The target is a pyridoxamine 5'-phosphate oxidase N-terminal domain-containing protein from the Microgenomates group, possibly just one domain of it. The site combines helices, a short stretch of strand and several loops, and the binder is a nanobody.

Target sequence: MIKITDQQKRLIEEKAIALATADLNSTPNVVGVACCKVVDDNKILITDNYMNKTRKNLLENKKIAIAVWSRDEKEGYQFKGMAEYLKSGEWKKMVDSDPDNEGLSHKAAVLITVEEIWDLVSPKLLAAK

Starting nanobody: EVQLQASGGGFVQPGGSLRLSCAASGSISDYKFVGWFRQAPGKEREFVSAIRTFLIPSSYYADSVKGRFTISRDNSKNTVYLQMNSLRAEDTATYYCAPSASSRSEEGYRYWGQGTQVTVSS

The predicted pose of the binder on its target:
Amino acid sequence: MIKITDQQKRLIEEKAIALATADLNSTPNVVGVACCKVVDDNKILITDNYMNKTRKNLLENKKIAIAVWSRDEKEGYQFKGMAEYLKSGEWKKMVDSDPDNEGLSHKAAVLITVEEIWDLVSPKLLAAK
Amino acid sequence: EVQLQASGGGFVQPGGSLRLSCAASGSISDYKFVGWFRQAPGKEREFVSAIRTFLIPSSYYADSVKGRFTISRDNSKNTVYLQMNSLRAEDTATYYCAPSASSRSEEGYRYWGQGTQVTVSS
Repeated sequence: MIKITDQQKRLIEEKAIALATADLNSTPNVVGVACCKVVDDNKILITDNYMNKTRKNLLENKKIAIAVWSRDEKEGYQFKGMAEYLKSGEWKKMVDSDPDNEGLSHKAAVLITVEEIWDLVSPKLLAAK
Repeated sequence: EVQLQASGGGFVQPGGSLRLSCAASGSISDYKFVGWFRQAPGKEREFVSAIRTFLIPSSYYADSVKGRFTISRDNSKNTVYLQMNSLRAEDTATYYCAPSASSRSEEGYRYWGQGTQVTVSS
């Protein structure tokens, strides 16, 4: 059973994260993401404010990876899972009403269901579905 | 350990101006937001202003300071600034800067540091 820990949640929500996607030809893309919150035991919600290549990849390939780290706390985590790109519905309403998105375009909600969690400092699998 | 340190406080008369600095030991673009918070004696710490320090900046203000305070950043100097104009006695407080998970909340930040005192008095 996948559960994002409180410490992992604090890191995800406090730090900029790297989000990796790929097209169907396995061409990778990596971007920094600032609007990201943990919304359930195994779900991460990202707001599409500025996505371009990432959006194009997500529309055809749901597989993603996320990395987040803190040099100060000497910890880092990798999250792997599947993303849904949502232009309507309750998750879209949530990003639209989020004060962090005030003045931004919040074009869509990207809902990630986490399938694996890895420790990046001492590389090992922490959790899997 | 404190990763963001506030400075630039002082004594100023009502209507005066002061500029606070928040210096980071690392890169401020590692954080989503850097915020200013303040605490007057006998009161709870309250949000003042925040700025997005990763990607395109967005600035946020408490209603009590809108139009008087301006937050800015200089990523090349790893510093966030708070320009405080039209100061009032009610702005007297210790000012802290901290990383923030959101535009309006410190959400359990544990390394507040010393802060910098701002005193507005005639």

All structures and outcomes here are computed, from predicted models judged at the interface, and none is measured. Residues are numbered sequentially along each chain, not by an antibody scheme. Each step makes a substitution in the running best, initially the starting nanobody.

Step 1. The binder's R104, in CDR3, rests against target P99 and forms a salt bridge with target E102. Statement: R104W would impair predicted recognition of the target. True?

Result: True, predicted recognition is impaired, and the substitution is dropped. The variant cannot be placed with confidence, so its contacts are unknown. Tryptophan has no charge to pair with E102, which may explain the loss.

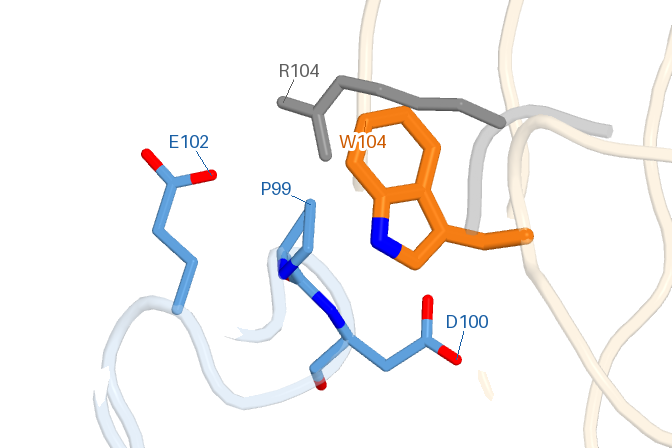
R104W, laid onto the earlier design's pose, near target P99, D100 and E102, with the old side chain gray, the new one orange and target residues blue. Throughout, dashed lines are the polar contacts of just the one model drawn; the description keeps to bonds found in a majority of the models.

Step 2. The binder's R110, also in CDR3, forms a salt bridge with target E73. Would the R110H variant be expected to bind less well than the running best?

Result: Yes, less well, and its modelled position is uncertain. Histidine is shorter and mostly neutral, so it probably cannot maintain the charge pair. R110 stays.

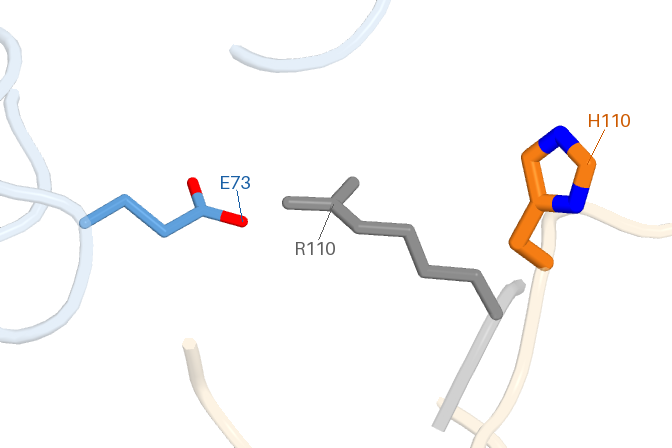
R110H beside target E73.

Step 3. The binder's K32, in CDR1, lies against target E13, E14, K15, A16 and A34. It hydrogen-bonds to the backbone of target I12 and C36, and shares a backbone-to-backbone bond with E14. Does predicted binding survive K32A intact?

Result: Yes, and it improves, making this the running best. Alanine gives up most of those contacts but keeps the backbone bond to E14. Target C35 now touches binder A32, F33 and R52, and the backbone of binder E1 bonds to target D72. Removing a long, charged side chain from a tight space may let the surfaces settle together.

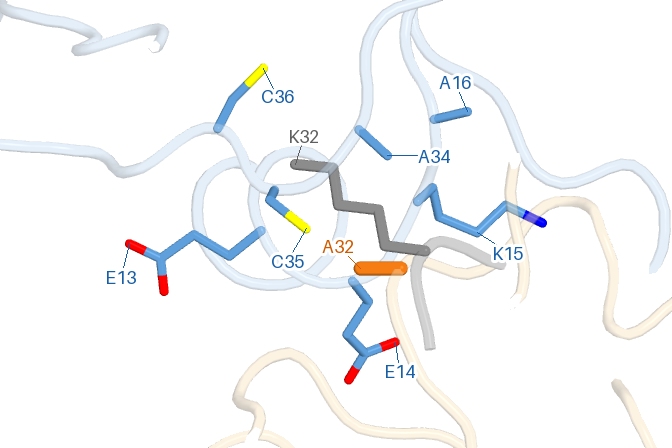
K32A among target E13, E14, K15, A16, A34, C35 and C36.

Step 4. The binder's Y111, in CDR3, has no consistent contact with the target. Statement: Y111N would impair predicted recognition. True?

Result: True, and no reliable placement emerges, so Y111 is retained. The contacts do not explain this, though the aromatic ring may help support CDR3.

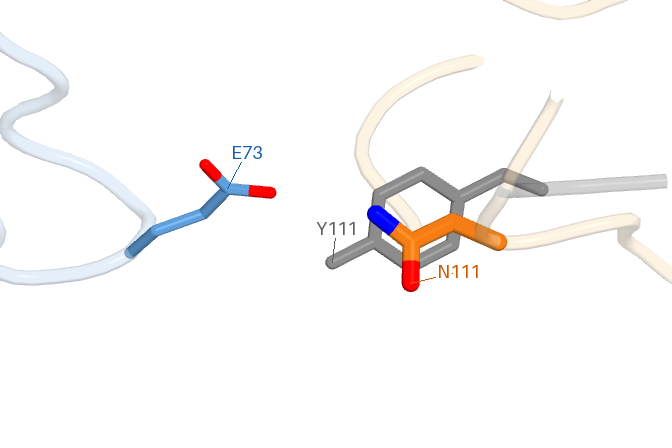
Y111N with target E73.

Step 5. The binder's S103, in CDR3, sits against target D100 and hydrogen-bonds to it through both side chain and backbone. Would the S103H variant be expected to bind less well than the running best?

Result: Yes, far less well, with no trustworthy model of the complex. A ring is probably too large for a spot where serine's small hydroxyl meets the aspartate. S103 stays.

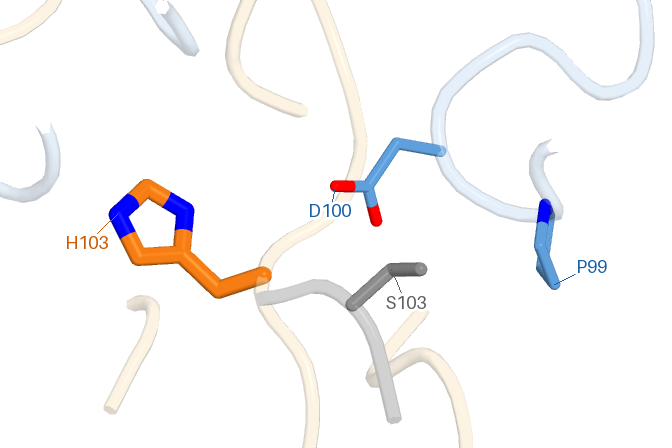
S103H near target P99 and D100.

Step 6. The binder's S58, in CDR2, only grazes target E102. Does predicted binding survive S58E intact?

Result: No, it weakens sharply, and the variant is set aside. Its placement is uncertain, but a new negative charge near target E102 and D100 would plausibly be repelled.

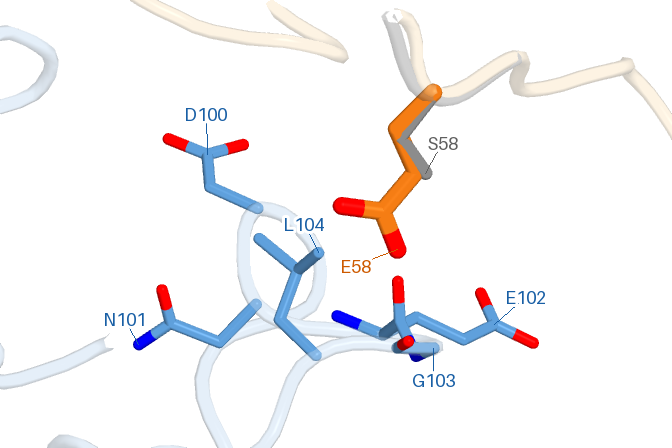
S58E, laid onto the earlier design's pose, near target D100, N101, E102, G103 and L104.

Step 7. The binder's A32 touches target C35 and shares a backbone hydrogen bond with target E14. Statement: A32P would impair predicted recognition. True?

Result: True, severely, and the model finds no dependable arrangement. Proline lacks a backbone NH and restricts the chain's shape, so it may disrupt the pairing with E14 that lysine and alanine both allow. A32 stays.

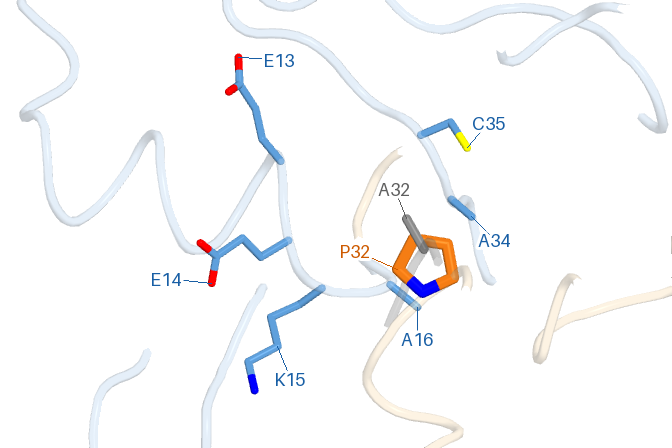
A32P among target E13, E14, K15, A16, A34 and C35.

Step 8. The binder's S100, in CDR3, only brushes target E14. Would the S100G variant be expected to bind less well than the running best?

Result: No, it is predicted to bind far better, and K32A/S100G becomes the running best. Glycine also just brushes E14. Elsewhere, binder Y111 gains a hydrogen bond to target E73, while binder E1 loses its bond to target D72. These changes hardly explain so large a gain, but glycine's backbone freedom may let CDR3 sit more comfortably.

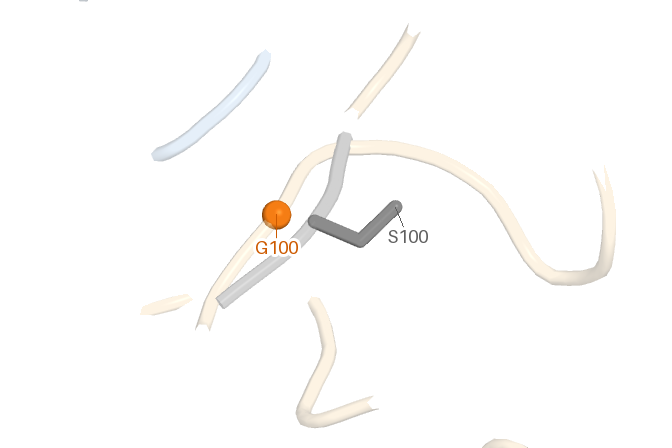
S100G, with no target residue close enough to be drawn.

Step 9. The binder's Y31, in CDR1, lies against target E14 and K15. Does predicted binding survive Y31Q intact?

Result: Yes, about intact, so the running best is unchanged. Glutamine makes only glancing contact with both residues. Binder Y111 loses its bond to target E73, and binder E1 comes near that like charge. Meanwhile binder A32 gains contact with target E14, and binder S103 bonds to the backbone of target D100. These shifts may offset one another.

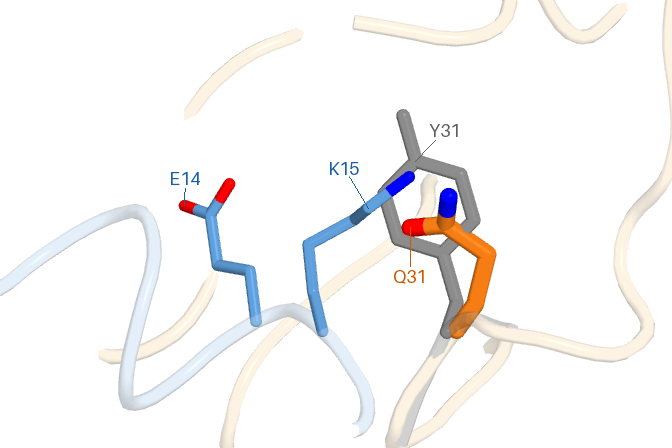
Y31Q beside target E14 and K15.

Step 10. The binder's F33, in CDR1, presses against target C35 and D100. Statement: F33L would impair predicted recognition. True?

Result: True, it is greatly impaired, and F33 is kept. Leucine loses C35 and scarcely reaches D100, although binder V2 picks up contact with target D72. The broad, flat ring seems to fill a space that leucine cannot.

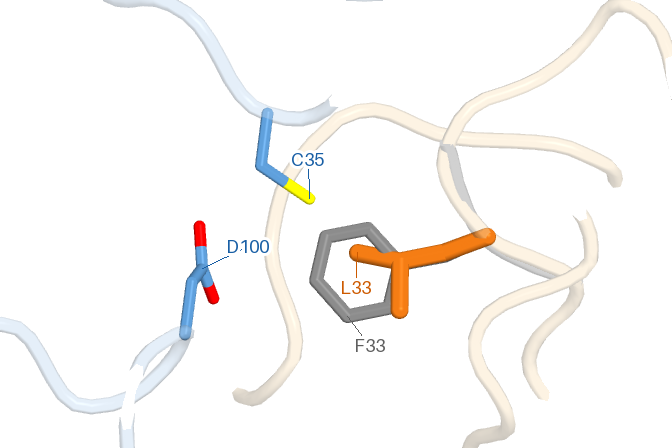
F33L with target C35 and D100.

Step 11. The binder's R52, in CDR2, contacts target C35 and L104, and hydrogen-bonds to target N101 and the backbone of target D100. Would the R52H variant be expected to bind less well than the running best?

Result: Yes, far less well, so R52 stays. Histidine keeps only the bond to the D100 backbone. Binder Y60 now touches target E102 and bonds to its backbone, without making up the difference. Arginine's reach and multiple hydrogen-bond donors probably let it tie these target residues together.

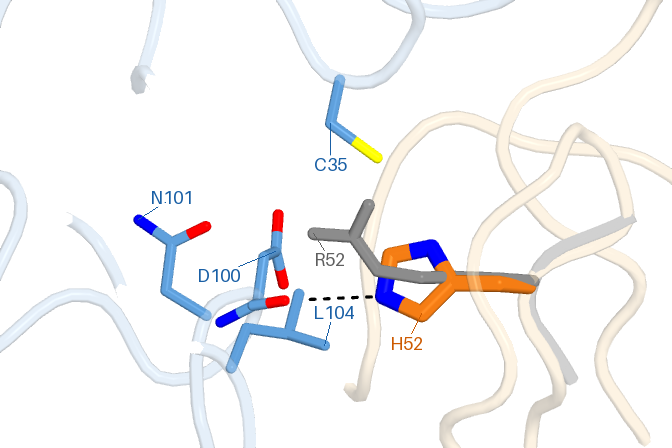
R52H near target C35, D100, N101 and L104.

Step 12. The binder's S103 still nestles against target D100, bonding through side chain and backbone. Does predicted binding survive S103N intact?

Result: No, it weakens, and serine is kept. The backbone bond to D100 remains, but the asparagine side chain instead touches target P99 and bonds to its backbone. Binder Y60 again gains contact and a hydrogen bond with target E102. Together with S103H, this suggests that larger polar groups cannot reproduce serine's fit against D100.

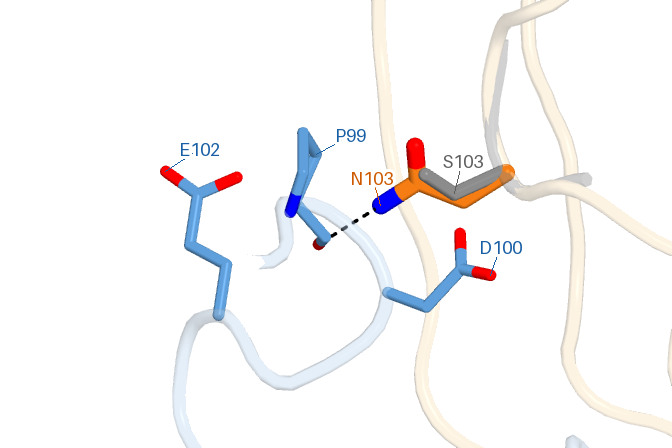
S103N near target P99, D100 and E102.

Step 13. The binder's F54, in CDR2, covers target A16, G32, V33 and A34. Statement: F54W would impair predicted recognition. True?

Result: True, and F54 remains. Tryptophan keeps contact with A16, G32 and A34 and adds a hydrogen bond to the G32 backbone, but loses V33. This patch of small, nonpolar residues appears to fit the smaller ring better.

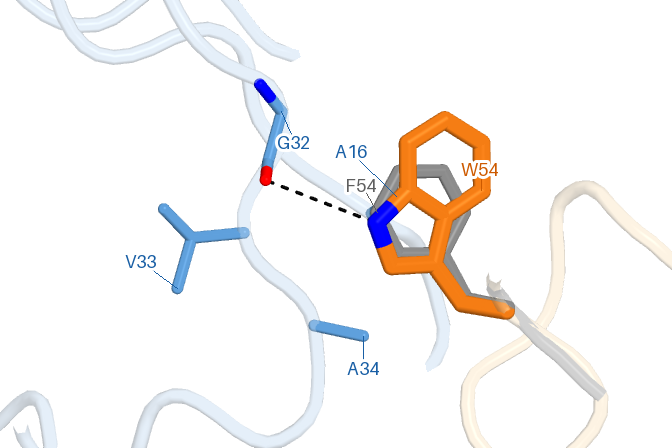
F54W against target A16, G32, V33 and A34.

Step 14. The binder's R110 now forms salt bridges with target E14 and E73 and lies against E14 and R10, close to the like charge of target R10. Would the R110P variant be expected to bind less well than the running best?

Result: Yes, less well, and it is dropped. Proline only rests on E14, while binder Y111 gains contact and a hydrogen bond with R10. As with R110H, the lost charge pairing is the likely cost, apparently outweighing any relief from repulsion.

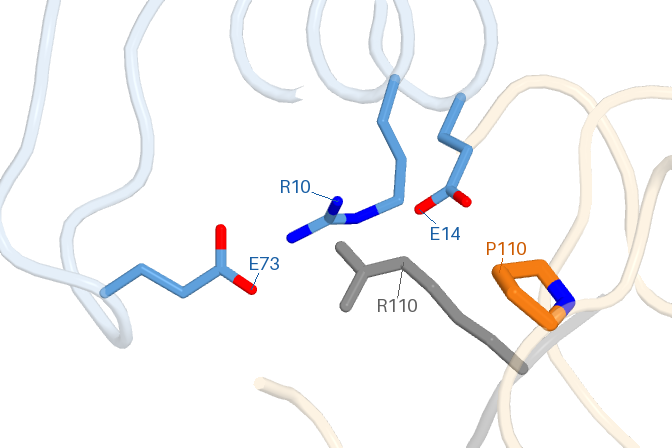
R110P near target R10, E14 and E73.

Step 15. The binder's Y31 lays its ring against target E14 and K15. Does predicted binding survive Y31F intact?

Result: Yes, essentially intact, and the running best stands. Phenylalanine keeps both contacts, so the hydroxyl seems dispensable. Given the similar outcome with glutamine, this position looks tolerant.

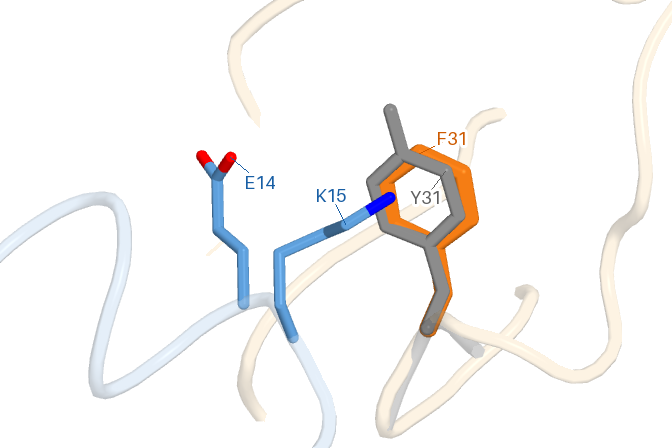
Y31F beside target E14 and K15.

Step 16. The binder's I56, in CDR2, leans on target Y50. Statement: I56L would impair predicted recognition. True?

Result: Not true; predicted recognition stays about steady, and I56 is left in place. Leucine touches Y50 too, suggesting that either branched hydrophobic side chain suits the ring.

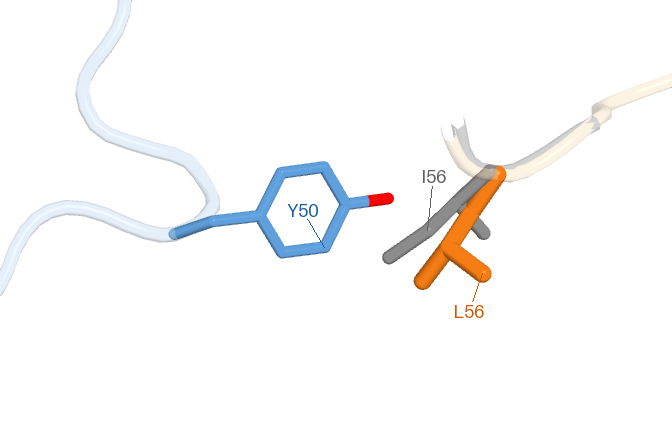
I56L beside target Y50.

The overall best is K32A/S100G, which is predicted to bind far better than the starting nanobody and has a confidently modelled interface.

Final nanobody: EVQLQASGGGFVQPGGSLRLSCAASGSISDYAFVGWFRQAPGKEREFVSAIRTFLIPSSYYADSVKGRFTISRDNSKNTVYLQMNSLRAEDTATYYCAPGASSRSEEGYRYWGQGTQVTVSS

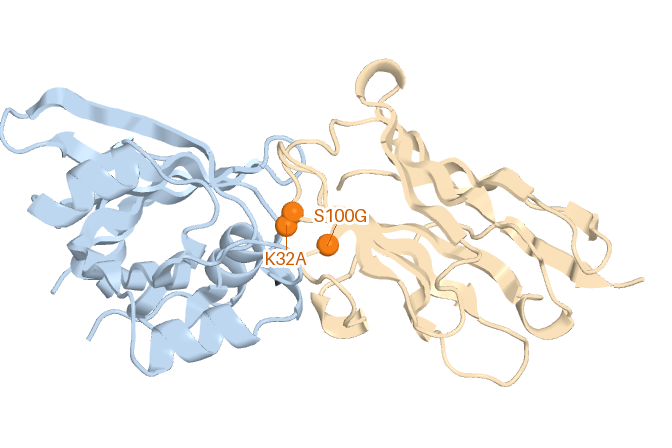
The whole final complex, with the target pale blue, the binder pale orange and the side chains changed from the start shown as orange spheres.

For this target, the predictions favor a close-fitting CDR1. Binder D30 and A32 pair their backbones with target A16 and E14, alanine at binder position 32 leaves room near target C35, and the ring of binder F33 spans target C35 and D100. In CDR2, they favor the long, bond-donating R52 at target D100 and N101, and F54 on the nonpolar patch around target V33. In CDR3, they favor glycine at 100, a small serine at 103 against target D100, arginine at 104 for target E102, arginine at 110 for target E14 and E73, and tyrosine at 111, also near E73.

Binder position 31 accepts tyrosine, phenylalanine or glutamine, and 56 accepts isoleucine or leucine. The predictions argue against lysine and especially proline at binder position 32, a negative charge at 58, smaller side chains at 33, 52 and 111, larger ones at 54 and 103, and giving up the positive charge at 104 or 110.